The target is the phosphate ABC transporter substrate-binding protein from Alteromonadaceae.

Target sequence: MTKSLAIIWLLFSVVFSTTSFHASALNAENSIAVVVHSDSAVQSLSKAEVIDLFMGRFTETSDGEVLIPLDYKSELNLKGEFYQTLVNRSLRQVNSYWSRLLFSGRAKAPVQVNSVANLGELFNGNQHYIAYVPMNAVSEEMKIVLVLE

Starting minibinder: SLDAFNQEMIDVLREADNAEFSNPALSMRLLNEGEPMMDIYYKMAGEEIQQQYEAGEITLAQKEQKEKESSEEEIELKALAKQMKARVQRLLQ

Backbone model:
């Protein structure tokens, strides 16, 4: 019994160590960046603050900065990954959540945009936007305020 | 796919909500478009749950819970759309 438990513990420890190292190095390219305009006063946000903004609970950060969340009509894979990571819900569950709030008049949905390609132009037009993009799509008009893993 | 149909349905209803005051005639047309989409979507969602159960991907208890949640969501979404339709109807008078 004691030898079997020690072997299981050692195997668990080795696997955990190697997967953590490789996952950390590989996941940087697949990460989702939450971004604001590069000139925004917002420097960083907690996951809880991002949840509050994108789920319509607040229109401001804890420091009182107004942020207007953007969302996508057509980037369904990115959108699904974002909400799965952010709130552990499927895109259909998120859509159900929003329909309850919008149609009852309790909140305003994120402003809808067609794709990631449209963000640069929109950001130049309004410094209060907040959005999410793949890490490799972060541009010089954008500042990363949170990285979602 | 079912996710794509769900997104299209929600987009139609969102556009109806956004147009409520600025273009109530458009809002009414979009609500009338969205009503059959809700029927189709929830039928397809029920069929997906049944297929998951038949494939052994979920237990009977999980199937019954998913069906209950889907039915409650459908009832509520339809009630909310009906309420919006009543508001838009008053604006068109």
């Amino acid at each position: 019994m004691t030898k079997s438990l020690a072997i299981i513990w050692l195997l668990f420890s080795v696997v955990f160590s190697t997967t953590s190292f490789h996952a950390s190095a590989l996941n940087a390219e697949n990460s989702i960046a939450v971004v604001v305009h590069s000139d925004s006063a917002v420097q960083s946000l907690s996951k809880a603050e991002v949840i509050d903004l994108f789920m319509g609970r607040f229109t401001e950060t804890s420091d009182g900065e107004v942020l207007i969340p953007l969302d996508y009509k057509s980037e369904l894979n990115l959108k699904g990954e974002f909400y799965q990571t952010l709130v552990n819900r499927s895109l259909r569950q998120v859509n159900s959540y929003w329909s309850r709030l919008l149609f009852s008049g309790r909140a305003k949905a994120p402003v809808q945009v067609n794709s990631v390609a449209n963000l640069g132009e929109l950001f130049n037009g309004n410094q209060h936007y907040i959005a999410y993009v793949p890490m490799n799509a972060v541009s010089e008009e954008m500042k990363i305020v949170l990285v979602l893993e | 796919s079912l996710d794509a149909f769900n997104q299209e349905m929600i987009d139609v209803l969102r556009e109806a909500d956004n147009a409520e005051f600025s273009n109530p005639a458009l809002s009414m047309r979009l609500l009338n478009e969205g009503e059959p989409m809700m029927d189709i979507y929830y039928k397809m969602a029920g069929e997906e749950i049944q297929q998951q159960y038949e494939a052994g991907e979920i237990t009977l208890a999980q199937k019954e819970q998913k069906e209950k949640e889907s039915s409650e969501e459908e009832i509520e979404l339809k009630a909310l759309a009906k309420q919006m339709k009543a508001r838009v109807q008053r604006l068109l008078q």

Every structure and binding outcome here comes from a computed prediction, not a measurement.

## Mutant 1: D11N

On binder helix 1, D11 only grazes target K73. Does D11N bind more tightly than the starting design?

Yes, it is predicted to bind far more tightly, and it becomes the working design. N11 packs against target K73 and Q112, with backbone-mediated hydrogen bonds to both, while binder R14 gains a salt bridge to target D71. The amide probably helps because it can donate hydrogen bonds, which a carboxylate cannot.

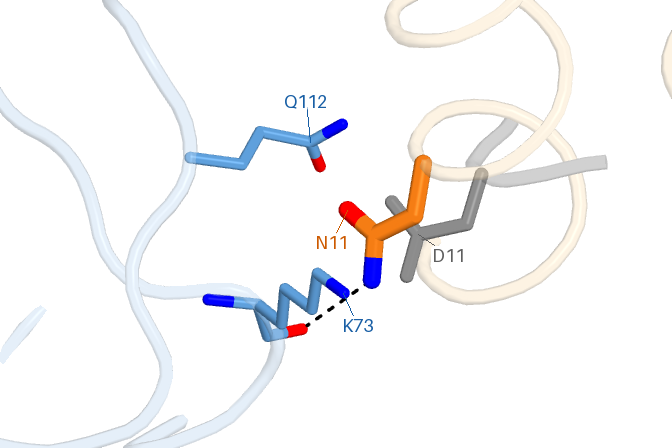
D11N, with the old side chain in gray, the new one in orange, and target K73 and Q112 in blue. Dashes in these pictures mark polar contacts in a single prediction; the description keeps to bonds found in a majority of the models.

## Mutant 2: L77A

L77, on binder helix 3, rests against target S99. How would affinity compare with L77A as the only change?

Predicted affinity is much lower. A77 just brushes target F103, and alanine is probably too small to fill the space leucine occupies.

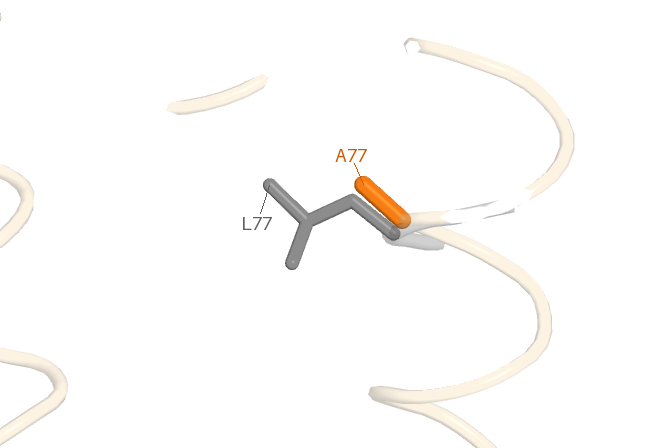
L77A, with the old binder laid onto the new pose.

## Mutant 3: E48D+E73L

E48, on binder helix 2, forms a salt bridge with target R92. E73, on helix 3, hydrogen-bonds to target S96 and lies against S96 and S99. What does E48D+E73L do to complex formation?

It is predicted to be strongly disfavored. The shorter D48 hardly reaches target R92, and L73 leans on target R100 instead of the serines. Either lost polar interaction could be responsible.

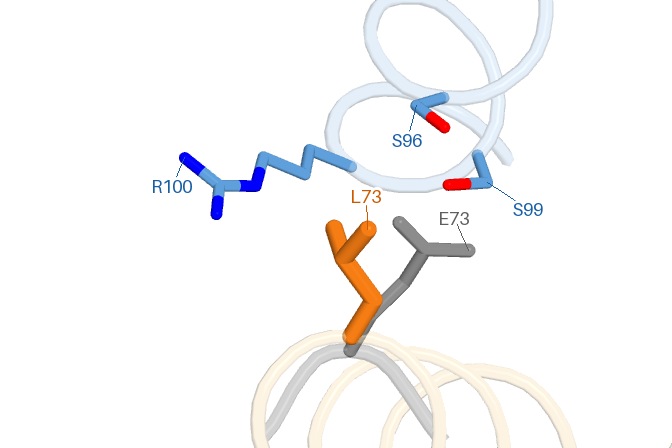
E73L with target S96, S99 and R100.

## Mutant 4: D17Q

D17, on binder helix 1, touches target L102 and F103 and hydrogen-bonds to the F103 backbone. Does D17Q preserve, improve or reduce binding?

Predicted binding is greatly reduced. Q17 keeps both neighbors but bonds to the target L102 backbone instead, and binder R14 loses its salt bridge. Aspartate's length or charge may suit this site better.

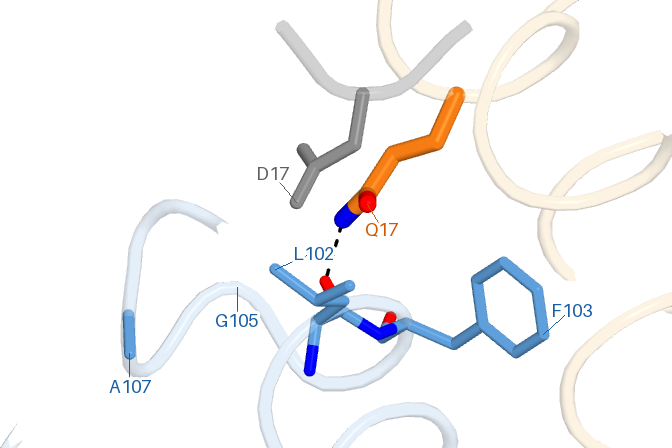
D17Q with target L102, F103, G105 and A107.

## Mutant 5: E73M

Binder E73 sits against target S96 and S99, hydrogen-bonded to the former. Is E73M affinity-enhancing, affinity-reducing or neutral?

It is predicted to be strongly affinity-reducing. M73 contacts target S96 and R100 without the hydrogen bond. Leucine also lacks that bond, suggesting that nonpolar packing cannot replace the carboxylate here.

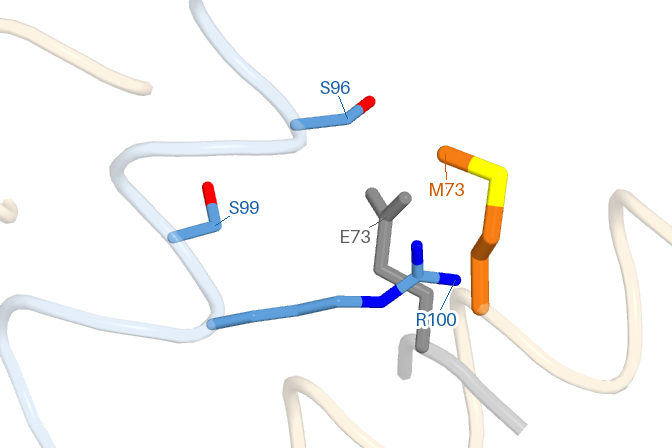
E73M with target S96, S99 and R100.

## Mutant 6: A16I+L80V

A16, on binder helix 1, skims target F103, while L80, on helix 3, packs against it. Does A16I+L80V bind more tightly than the working design?

No, modelled binding is far weaker, and the pose shifts. V80 still meets target F103, but I16 has no lasting target contact. Both new residues are β-branched and may fit these helices poorly, though their effects cannot be separated.

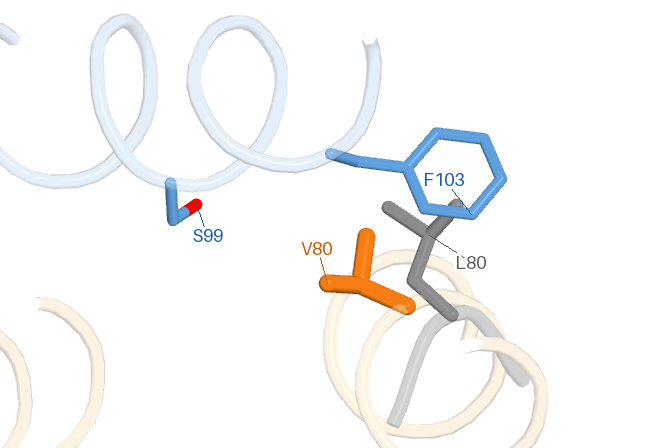
L80V with target S99 and F103, the old binder overlaid on the new pose.

## Mutant 7: L2V+D3Q

At the start of binder helix 1, L2 lies against target R92 and D3 forms a salt bridge with it. How would the affinity of L2V+D3Q compare?

Predicted affinity is higher, and both mutations join the working design. V2 scarcely meets target R92, while Q3 hydrogen-bonds to it and packs against target L91. Glutamine's reach may make up for the lost salt bridge, but neither mutation can be credited alone.

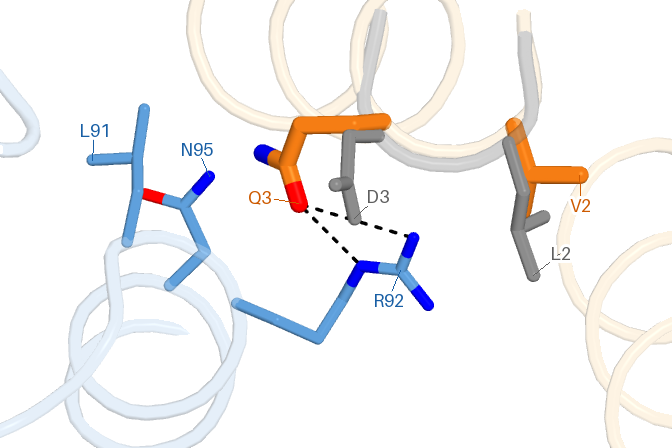
L2V+D3Q with target L91, R92 and N95.

## Mutant 8: E48Y

Binder E48 pairs its negative charge with target R92. What effect does E48Y have on complex formation?

It is predicted to be disfavored. Y48 makes no consistent target contact. Binder Y41 and E73 gain polar interactions with target R92, but binder Q3 and N6 lose contacts with it, so E48 may help position that arginine.

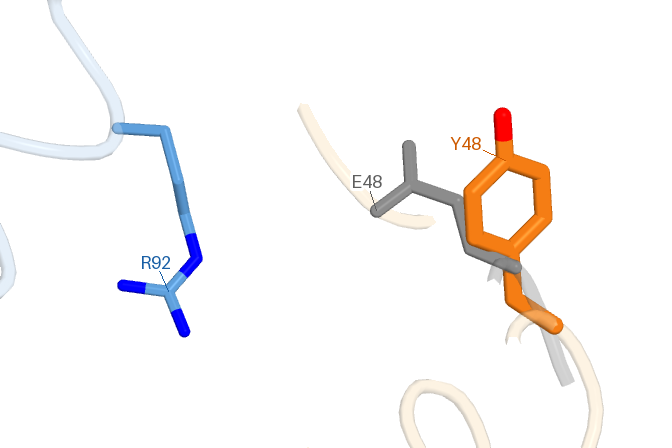
E48Y with target R92.

## Mutant 9: D17S

Binder D17 lies beside target L102 and F103, bonded to the latter's backbone. Is binding preserved, improved or reduced after D17S?

Predicted binding is reduced. S17 still touches target F103 but, like glutamine, bonds to the L102 backbone. A longer and a shorter neutral residue both fall behind, which suggests that aspartate's charge or geometry matters.

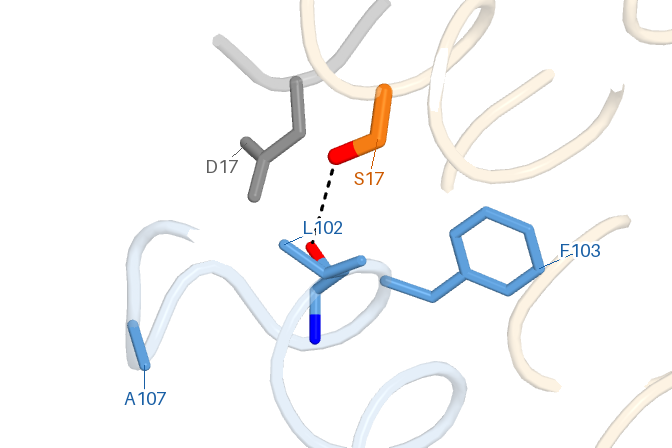
D17S with target L102, F103 and A107.

## Mutant 10: N6L

N6, on binder helix 1, rests on target R92 and hydrogen-bonds to target N95. Does N6L enhance affinity, reduce it or leave it alone?

It sharply reduces computed affinity. L6 touches both residues but cannot make the hydrogen bond, and binder Q3 loses its hold on target L91 and R92. Since leucine is similar in size, the missing amide is the likely cause.

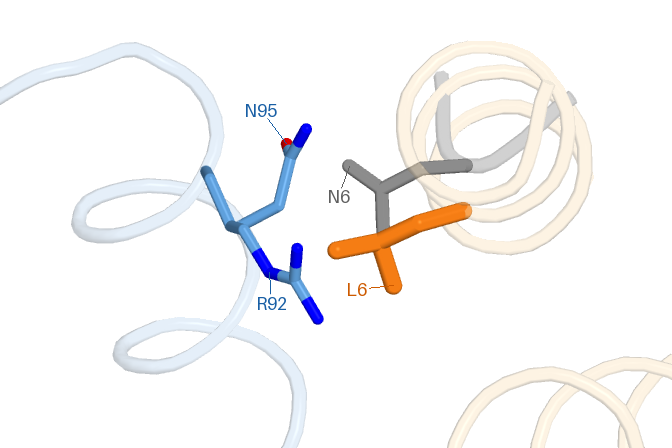
N6L with target R92 and N95.

## Mutant 11: V2K

Binder V2 makes only glancing contact with target R92. Does V2K bind more tightly?

No, it is predicted to bind much more weakly. K2 places a positive charge near target R92, and binder Q3 and N6 lose contacts with that arginine. Repulsion is a plausible reason.

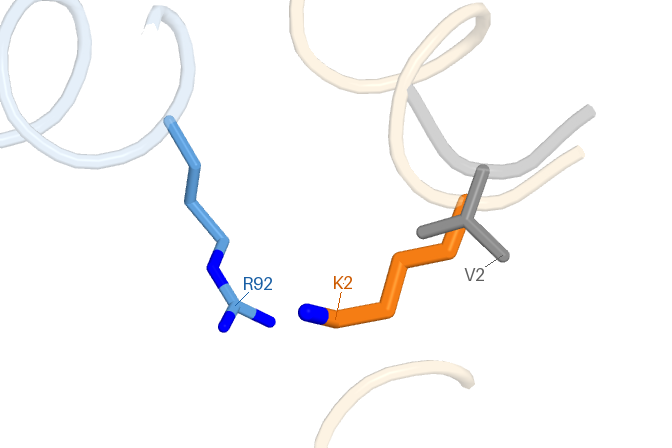
V2K with target R92.

## Mutant 12: N18I

N18, on binder helix 1, lightly brushes target K108, A109 and P110. How would affinity compare after N18I?

Predicted affinity is comparable, and the working design keeps N18. I18 only grazes target P110 and V111, so this position is probably too peripheral for the swap to matter.

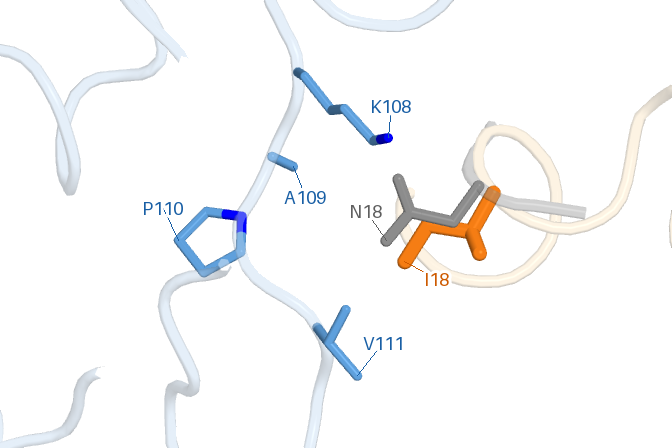
N18I with target K108, A109, P110 and V111.

## Mutant 13: G34V

G34, on binder helix 2, has no persistent contact with the target. What happens to complex formation with G34V?

It is predicted to be favored, and G34V is carried forward. V34 hardly touches target F103, but binder I10 gains packing against target W98 and S99, even as binder N11 loses some contact with target Q112. The benefit may be indirect, with valine filling space and adjusting how the helices sit.

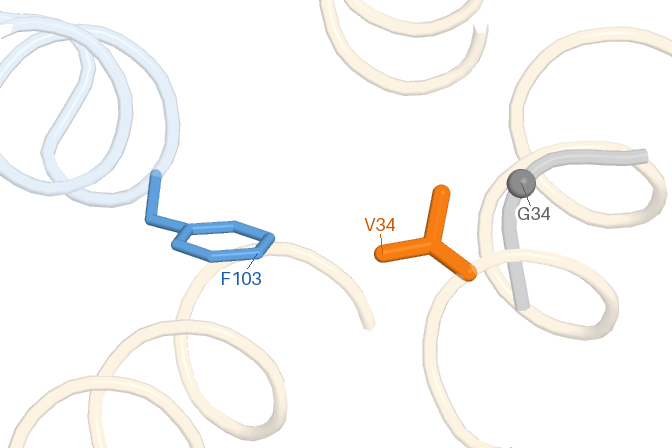
G34V with target F103.

## Mutant 14: E15D

E15, on binder helix 1, forms a salt bridge with target K73. Does E15D preserve, improve or reduce binding?

Predicted binding is preserved, and E15 stays. The shorter D15 loses the bridge and just skims target Q112, suggesting that this charge pair contributes little.

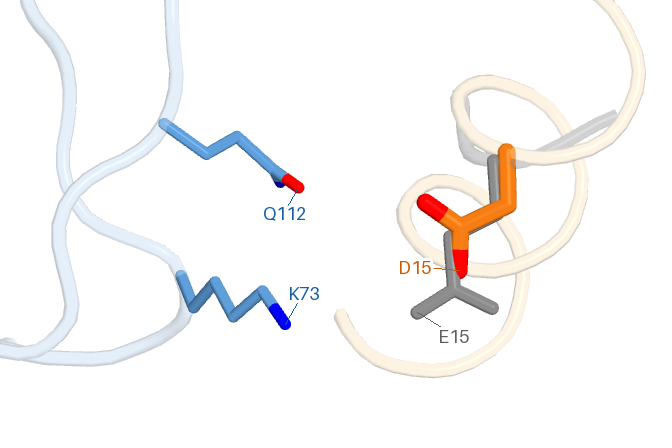
E15D with target K73 and Q112.

## Mutant 15: L80W

Binder L80 now nestles against target R100 and F103. Is L80W affinity-enhancing, affinity-reducing or neutral?

It is predicted to reduce affinity greatly. W80 keeps only target F103, while binder I10 loses target W98 and S99 and binder L13 also loses S99. The bulky ring probably pushes the surfaces apart.

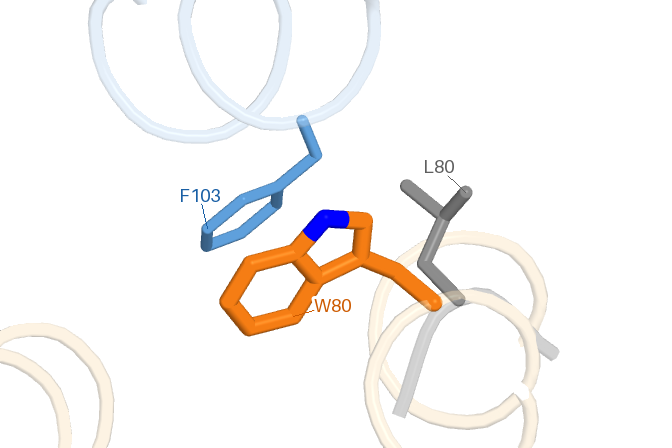
L80W with target F103, the old binder overlaid on the new pose.

## Mutant 16: I10F

I10, on binder helix 1, packs against target N95, W98 and S99. Does I10F bind more tightly than the working design?

No, predicted binding is essentially unchanged, and I10 stays. F10 keeps target N95 and W98 and trades S99 for L102, apparently an even exchange.

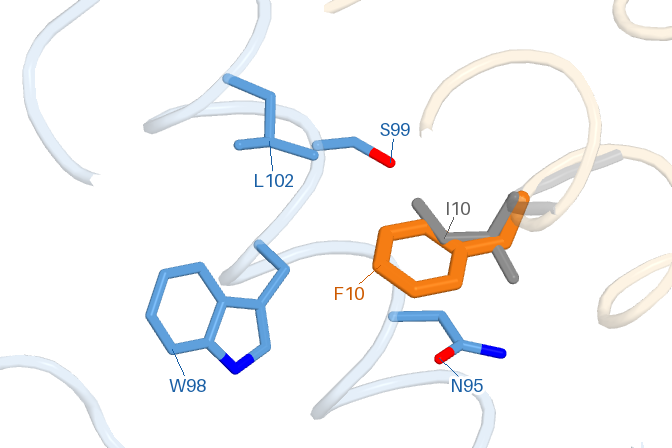
I10F with target N95, W98, S99 and L102, the old binder overlaid on the new pose.

## What the predictions favor

The best design in the series carries L2V+D3Q+D11N+G34V. It ranks far above the start, with a confidently predicted interface.

Final sequence: SVQAFNQEMINVLREADNAEFSNPALSMRLLNEVEPMMDIYYKMAGEEIQQQYEAGEITLAQKEQKEKESSEEEIELKALAKQMKARVQRLLQ

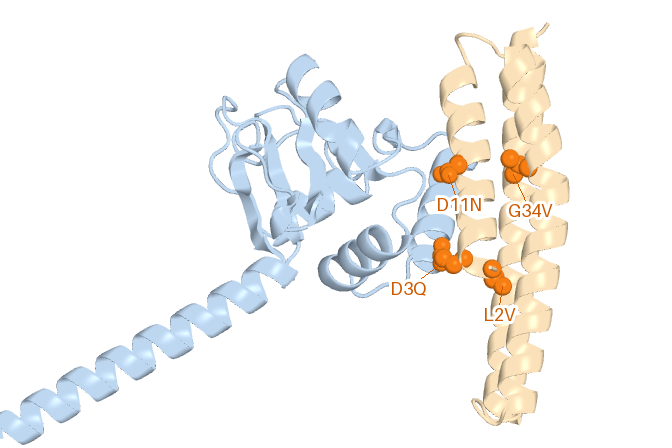
The final complex, with the target in pale blue, the binder in pale orange and side chains that differ from the start as orange spheres.

Binder helices 1 and 3 carry most of the interface, along the target helix spanning L91 to F103. Around target R92 and N95, the predictions favor an amide at binder position 6, glutamate at 48, and V2 together with Q3. Elsewhere they favor hydrogen-bonding side chains on the binder: N11 for target K73 and Q112, E73 for target S96, and D17 near target L102 and F103.

The nonpolar contacts call for a good fit in size. Leucine is favored at binder positions 77 and 80, against target F103, and valine over glycine at 34. Position 10 accepts isoleucine or phenylalanine, while 15 and 18 tolerate the mutations tried.

In the binder, the predictions argue against a positive charge at position 2, an acid at 11, nonpolar replacements at 6 or 73, losing the acid at 17 or 48, a very small residue at 77 and a bulky ring at 80.